# Side-chain replacements in an antibody Fv against a NifU-family SUF protein

Our target was a bacterial SUF system FeS assembly protein of the NifU family: MEQQLNELYHPLILEHNQHPRHYEKHPEAGVILDAYNSLCGDKFKLYLDIKEGRVVQASFSGYGCAVSKAATSVLVDKIQGKTLEEVKILLGDYFAATKTEHKLAIDIDPDLLAFAAAKKFPGRLKCAVLSWEAMEEYLQRR

We began with this Fv, numbered sequentially along each chain: VH: QITLKESGPTLVKPTQTLTLTCTVSGFSLTEYDVHWIRQPPGKALEWLGVIFGNSKAYYNAAFMSRLTITKDNSKNQVVLTMNNMDPVDTATYYCAREDDVIMYFDYWGQGTLVTVSS VL: DIQMTQSPSSLSASVGDRVTITCKASQDILIELAWYQQKPGKAPKLLIYDASKRHTGVPDRFSGSGYGTDFTFTISSLQPEDIATYFCQQGNQRPFTFGQGTKLEIK

In silico complex, binder last:
Amino acid sequence: MEQQLNELYHPLILEHNQHPRHYEKHPEAGVILDAYNSLCGDKFKLYLDIKEGRVVQASFSGYGCAVSKAATSVLVDKIQGKTLEEVKILLGDYFAATKTEHKLAIDIDPDLLAFAAAKKFPGRLKCAVLSWEAMEEYLQRR
Amino acid sequence: QITLKESGPTLVKPTQTLTLTCTVSGFSLTEYDVHWIRQPPGKALEWLGVIFGNSKAYYNAAFMSRLTITKDNSKNQVVLTMNNMDPVDTATYYCAREDDVIMYFDYWGQGTLVTVSS
Amino acid sequence: DIQMTQSPSSLSASVGDRVTITCKASQDILIELAWYQQKPGKAPKLLIYDASKRHTGVPDRFSGSGYGTDFTFTISSLQPEDIATYFCQQGNQRPFTFGQGTKLEIK
């Protein structure tokens, strides 16, 4: 019990919840994504400026639990300056860390692995992937 | 012009079910979330729940066993249903819009006082 | 649930005075705090969001500040029309919770 809960409260998750990265509203952003989950009541907005296939600015705002806020903070921080192709790779790594068996964990960014315990707690898994799934959906429609 | 207006009974007996309707104008229920908030006399406001643009609802755990929020987007109506009313549920009931950008309650209805008494 | 403790519960001041109201959160809510004005018999009106940003049309005499758990709302020069109850709301997580309110009266 306690060991499994400690995995969910990884130091990186606590840090990003206390000091969220790029945590500000940009209503003038070229792309605004809604990420919300009615089962847990979390709601975030992702504000993206994309120029020539590159994320030149990303930020977020909203409300939710510590895991969903931290996961969204990591997302917006990691995509700054990346091409959309690099973002697709990042999404793949994150979903491997959070949704699948541990086979690929060695090559995955440790910041993403911080959320690996979420798959053991189905309610927390939805929190962990909420904003990342919104980003994935956007890229598929594009 | 953005408006919200609560309507329904002002007197309910203990154990009865309360049904309130929030009629909105000037915005789409598919684009904005609508919340229910109540204020017992002389006490702080209490958040009851929300209905999202996609028509899913989320409730305050303290009320979720007896609270249902639904809506009809084409009629511009949000409906609150609260079962098993008790005198402690006497309050002014508000519906409020969450602004899509600032994500706080920018427009409120005037509220309707509901008294729960024998 | 995050408890919001507001002080003072009532306040009496003269026109032109600087008025300060505080709100404390039981846990860290970053900047996710709003201030509302509620005049007798009326719905609440949003004044300040994200701790310090004025909502559209709100006069410059209203301001807010704070981060984490301690937040301050200020009216720089009290006007007669500012008679109201003022309350804070945390917007960090559900359930959203509110301060008990500060009833402001003019001497």

All structures and binding outcomes here were computer predictions, and none was measured.

## Trial 1: VH M103Q and VL L30W

When the binder took on VH M103Q and VL L30W, its predicted engagement with the target was severely impaired. VH Met103 had rested against target Lys43, Lys45, Gly62 and Tyr63, and VL Leu30 against target Gln18 and Pro20. The variant could not be placed reliably, so we could not tell which replacement did the harm.

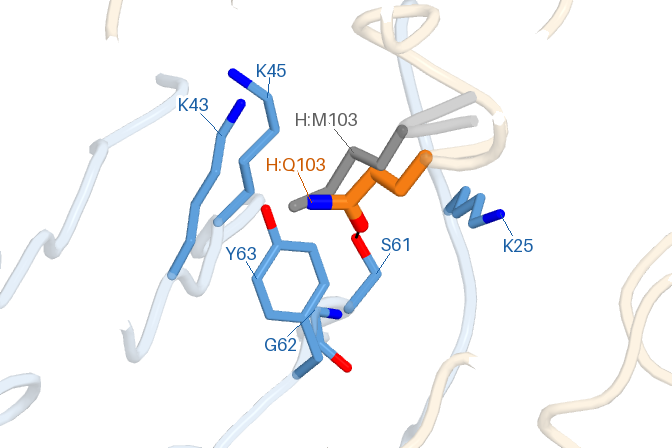
VH M103Q, with the old side chain gray, the new one orange, and target residues including Lys43, Lys45 and Tyr63 blue. In every panel, a dashed line is a polar contact in that particular model; some don't hold up in repeat predictions, and the text doesn't count them.

## Trial 2: VH D33F and VH I102L

The binder was altered by VH D33F and I102L, and its modelled grip loosened sharply. VH Asp33 had formed a salt bridge with target Lys43, while the backbone of VH Ile102 hydrogen-bonded to target Lys25. No trustworthy structure emerged to show what became of either contact.

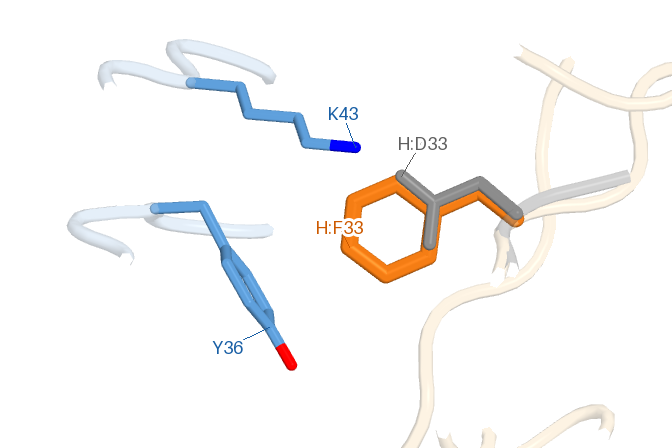
VH D33F, laid onto the parent's pose beside target Tyr36 and Lys43.

## Trial 3: VH I102Q

With VH I102Q introduced alone, predicted affinity fell steeply. The binding geometry was again uncertain. Glutamine could in principle have kept the backbone bond to target Lys25, so that contact did not explain the loss. Perhaps the branched, hydrophobic isoleucine helped shape CDR-H3.

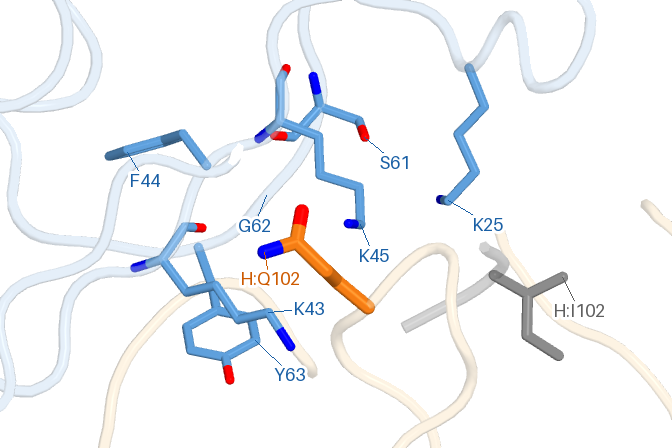
VH I102Q, laid onto the parent's pose near target Lys25, Lys43, Lys45 and Tyr63.

## Trial 4: VL I31Y

When the binder took on VL I31Y, its predicted engagement was enhanced. Isoleucine at this CDR-L1 position had made no lasting contact. Tyrosine lay against target Tyr23 and hydrogen-bonded to its backbone, so the gain plausibly came from a side chain long enough to reach that residue. This variant became the parent sequence.

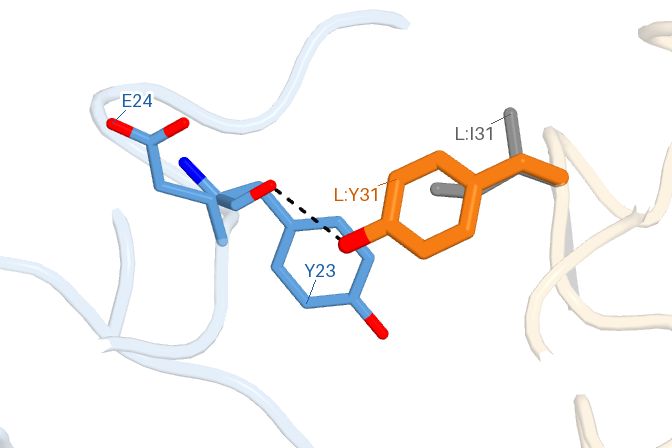
VL I31Y beside target Tyr23 and Glu24.

## Trial 5: VH D33F and VL F96V

The parent sequence was altered by VH D33F and VL F96V, which greatly loosened its computed grip. The pair removed an acid facing target Lys43 and a CDR-L3 ring touching target Tyr63. Crowding at the first site or a gap at the second could have been responsible, but there was no dependable structure to check.

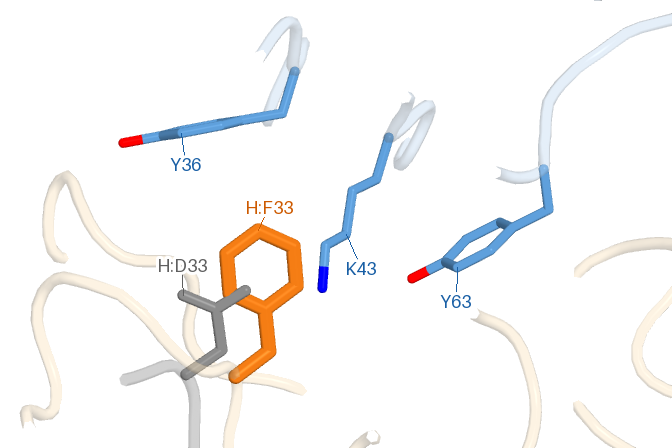
VH D33F near target Tyr36, Lys43 and Tyr63.

## Trial 6: VH F52W and VH G53R

With VH F52W and G53R introduced into CDR-H2, predicted affinity rose. VH Phe52 had covered target Tyr36 and Ser38. The larger tryptophan also reached target Asn37, Gly41 and Asp42, and hydrogen-bonded to Tyr63, which a phenylalanine ring could not do.

VH Gly53 had lacked a stable contact. Arginine formed a salt bridge with target Asp34 and a hydrogen bond to Tyr36, although it sat near the target's positive Lys45. Either replacement could have helped, and both entered the parent sequence.

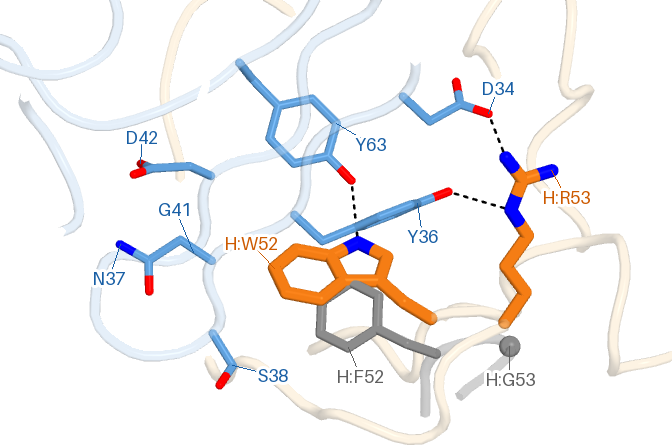
VH F52W and G53R among target residues including Asp34, Tyr36, Ser38 and Tyr63.

## Trial 7: VL Y31F and VL D50Y

Once the binder carried VL Y31F and D50Y, its expected engagement was badly impaired. VL Phe31 still touched target Tyr23 but had no hydroxyl to bond with its backbone. In CDR-L2, Tyr50 traded a salt bridge with target Lys25 for a hydrogen bond and packing. Losing that charge pair may have been costly despite new hydrogen bonds elsewhere, though neither replacement was tested alone.

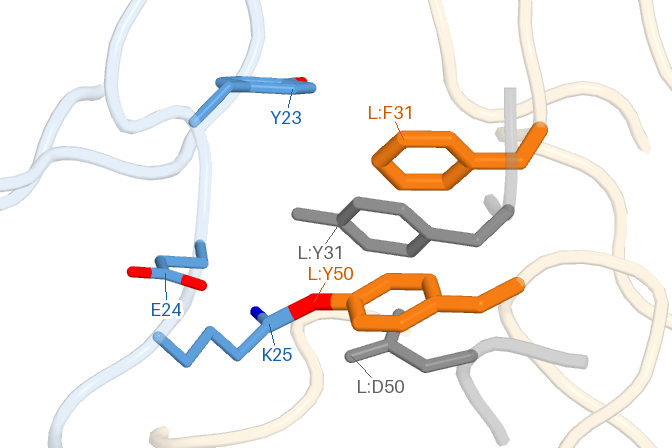
VL Y31F and D50Y beside target Tyr23, Glu24 and Lys25.

## Trial 8: VH V101Q and VL G91M

The binder was altered by VH V101Q and VL G91M, and its modelled grip stayed much as it was. VH Val101 had sat against target Pro27, which glutamine only grazed. VL Met91 settled against target Tyr63, which glycine had hardly reached. The effects may have cancelled or both been small, and neither replacement was kept.

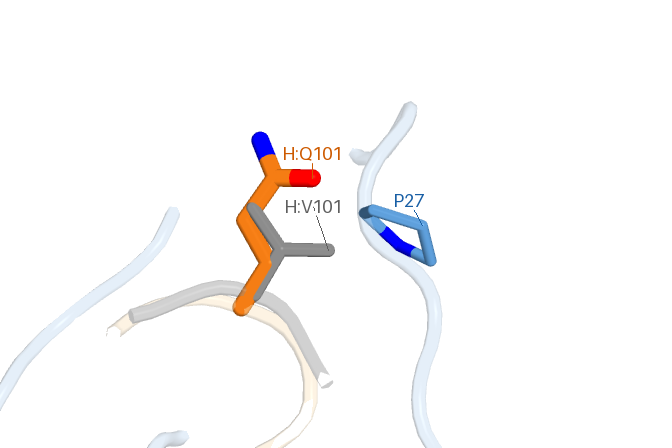
VH V101Q next to target Pro27.

## Trial 9: VL E32N

With VL E32N introduced, predicted affinity held roughly steady. Asparagine preserved both the hydrogen bond and the packing with target Tyr23, suggesting that the negative charge was dispensable. Elsewhere, VH Trp52 lost some contacts while VH Tyr58 and VL Asn92 gained others. The parent sequence retained glutamate.

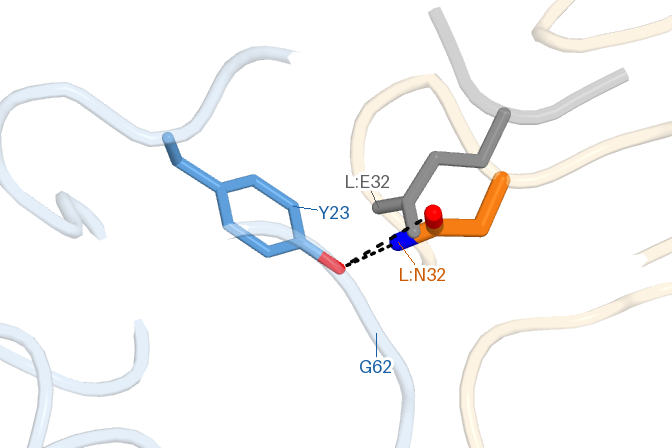
VL E32N with target Tyr23 and Gly62.

## Trial 10: VH R53V and VL G91Y

When the binder took on VH R53V and VL G91Y, its computed engagement was strongly impaired. VH Val53 leaned on target Tyr36 but gave up arginine's hydrogen bond there and its salt bridge to target Asp34. VL Tyr91, for all its size, scarcely met target Tyr63, and the VH Ile102 backbone bond to target Lys25 disappeared. Lost charge pairing and poorly accommodated bulk were both possible causes.

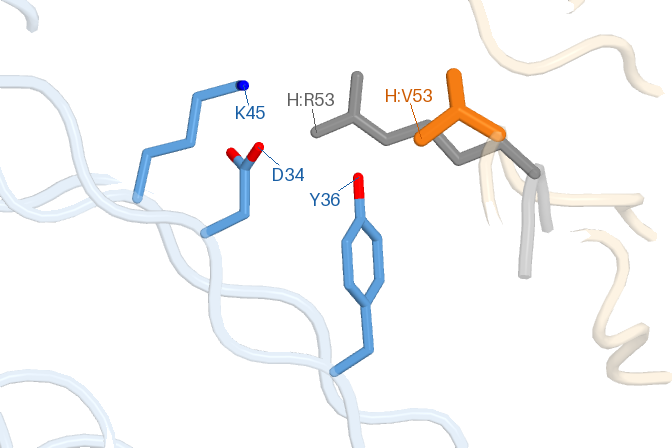
VH R53V near target Asp34, Tyr36 and Lys45.

## Trial 11: VH D33Y and VH W52L

Altering the binder by VH D33Y and W52L loosened its predicted grip considerably. VH Tyr33 merely touched target Lys43, although VH Asp100 picked up a salt bridge to that lysine. VH Leu52 held none of tryptophan's contacts. Leucine was probably too small to span that surface, but the new ring at position 33 may have shared the blame.

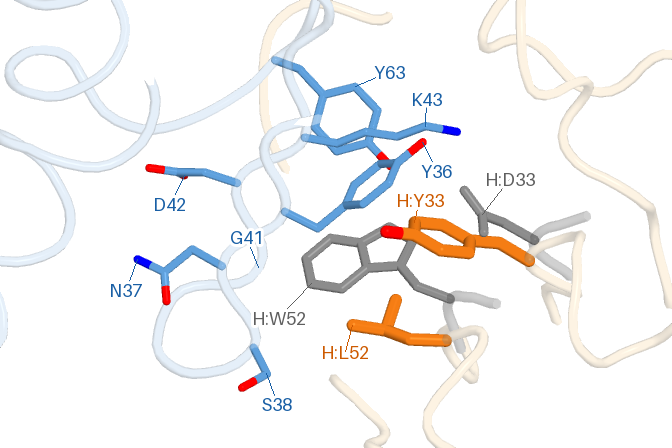
VH W52L and D33Y with target residues including Tyr36, Ser38, Lys43 and Tyr63.

## Trial 12: VH M103W

With VH M103W introduced, computed affinity fell a long way. Tryptophan touched all of methionine's partners, plus target Phe44 and Ser61, so the contacts did not explain the drop. One reading was that a flexible, nonpolar chain fitted along the target's lysines better than a rigid double ring.

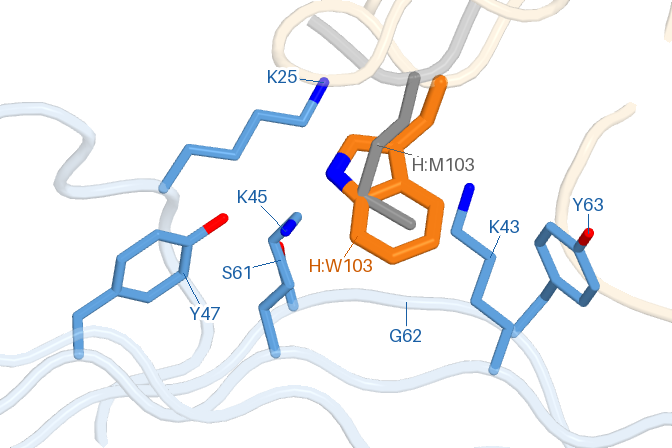
VH M103W among target residues including Lys43, Lys45, Ser61 and Tyr63.

## Trial 13: VH R53K and VL R94L

Once the binder carried VH R53K and VL R94L, its predicted engagement was enhanced. VH Lys53 kept the salt bridge to target Asp34 and packed against Tyr36, where arginine had hydrogen-bonded. VL Leu94 stayed against target Gly41 and Tyr63 while giving up hydrogen bonds to the backbone of target Cys40, Gly41 and Gly64.

Around them, VL Asn92 gained a backbone bond to target Gly64, and VH Asn54 and Tyr58 met target Tyr36 and Leu39, respectively. Leucine may have avoided the cost of partly burying a charge, but the credit could not be divided. Both replacements joined the parent sequence.

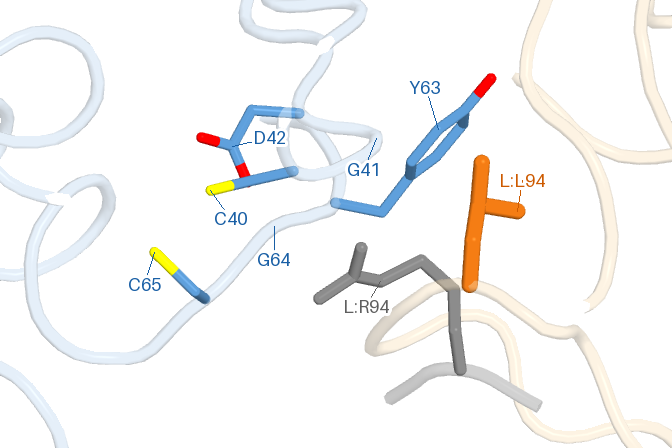
VL R94L beside target residues including Cys40, Gly41, Tyr63 and Gly64.

## Trial 14: VL Y31M

The binder was altered by VL Y31M, leaving its expected grip about the same. Methionine lost the hydrogen bond to the backbone of target Tyr23 but still lay against that residue. This suggested that packing mattered more here than the hydroxyl. Tyrosine stayed in the parent sequence.

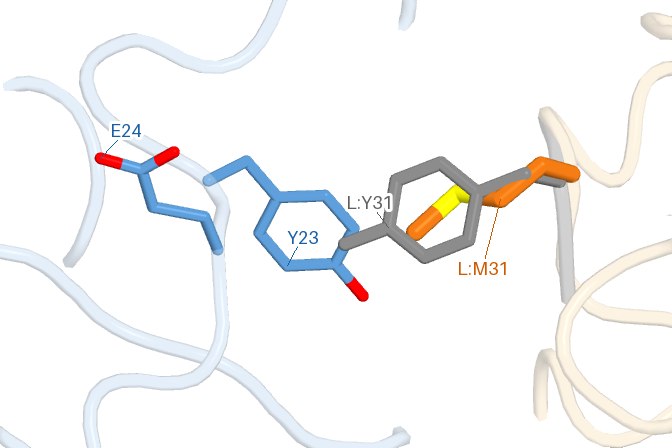
VL Y31M beside target Tyr23 and Glu24.

## Trial 15: VH D33A

With VH D33A introduced, modelled affinity held about level. Alanine made no lasting contact, but VH Asp100 took up a salt bridge with target Lys43 and may have compensated. The earlier losses involving position 33 therefore more likely reflected aromatic bulk or the accompanying replacements. Alanine was not carried forward.

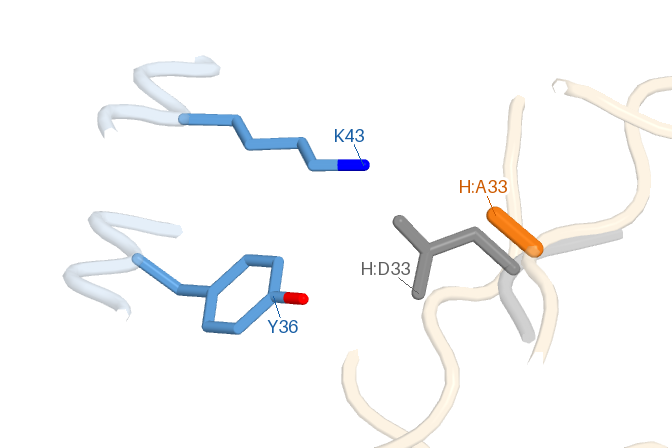
VH D33A near target Tyr36 and Lys43.

## Trial 16: VH W52L and VL F96Y

When the binder took on VH W52L and VL F96Y, its predicted engagement was heavily impaired. VH Leu52 left tryptophan's patch and touched target Lys25 instead, suggesting that the Fv had shifted. VL Tyr96 lost phenylalanine's contact with target Tyr63, and VH Glu98 lost its hydrogen bond to the same residue. Either the smaller side chain or the added hydroxyl could have upset the fit.

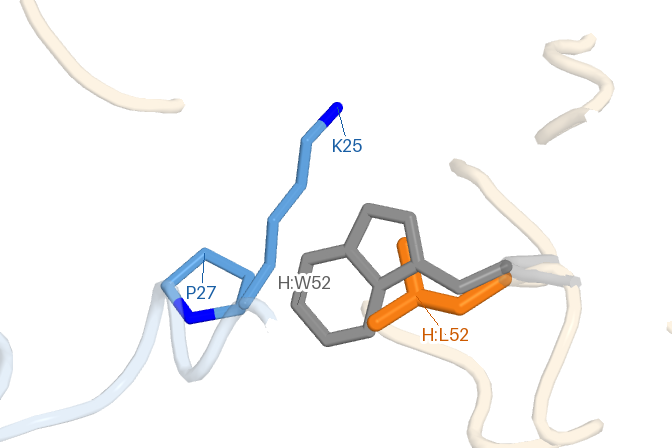
VH W52L near target Lys25 and Pro27, with the parent laid onto the variant's pose.

## Trial 17: VH N54L and VH V101E

Altering the binder by VH N54L and V101E kept its computed grip roughly as it was. VH Leu54 only brushed target Tyr36, where asparagine had packed, while VH Glu101 maintained valine's contact with target Pro27. Both positions seemed tolerant of different chemistry, and neither replacement was kept.

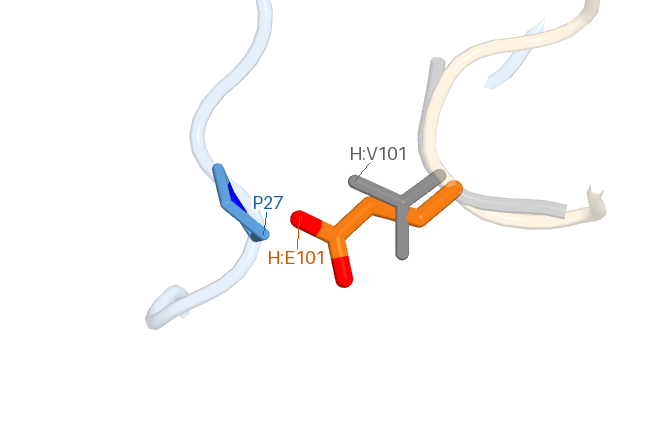
VH V101E next to target Pro27.

## VH F52W and G53K with VL I31Y and R94L

The best design overall came from trial 13. It was predicted to bind far better than the start, with a confidently modelled interface, and its sequence was: VH: QITLKESGPTLVKPTQTLTLTCTVSGFSLTEYDVHWIRQPPGKALEWLGVIWKNSKAYYNAAFMSRLTITKDNSKNQVVLTMNNMDPVDTATYYCAREDDVIMYFDYWGQGTLVTVSS VL: DIQMTQSPSSLSASVGDRVTITCKASQDILYELAWYQQKPGKAPKLLIYDASKRHTGVPDRFSGSGYGTDFTFTISSLQPEDIATYFCQQGNQLPFTFGQGTKLEIK

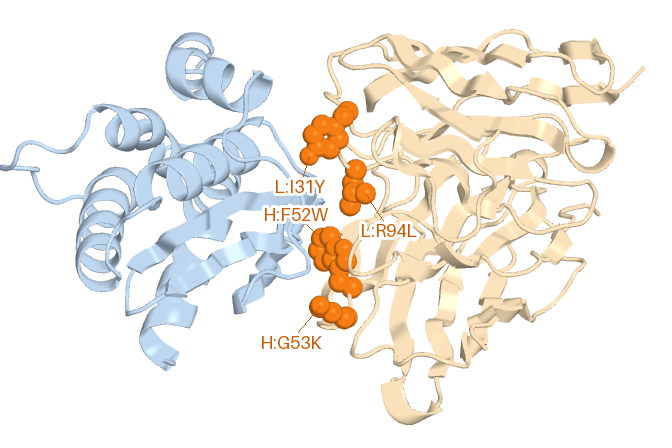
The whole final complex, with the target pale blue, the binder pale orange and the side chains that differed from the start as orange spheres.

So what did this target want from a binder? In CDR-H2, the predictions favored a broad aromatic at VH 52, spanning target Tyr36 and its neighbours, beside a positive side chain at VH 53 for target Asp34. They favored a side chain at VL 31 that reached target Tyr23, with tyrosine and methionine about equal. Against target Tyr63, the best design set the hydrophobic VL Leu94 and Phe96, though neither position was varied alone.

That design also kept VH Ile102 and the flexible VH Met103, and it met the target's lysines with acids: VH Asp33 and Glu98 for Lys43, VH Asp100 for Lys45, and VL Asp50 for Lys25. There appeared to be latitude at VH 54, VH 101 and VL 32, and room for alanine at VH 33.

The predictions argued most directly against glutamine at VH 102 and tryptophan at VH 103. On the weaker evidence of paired replacements, they also disfavored aromatics at VH 33, leucine at VH 52, removing the charge at VH 53 or VL 50, and replacing VL Phe96.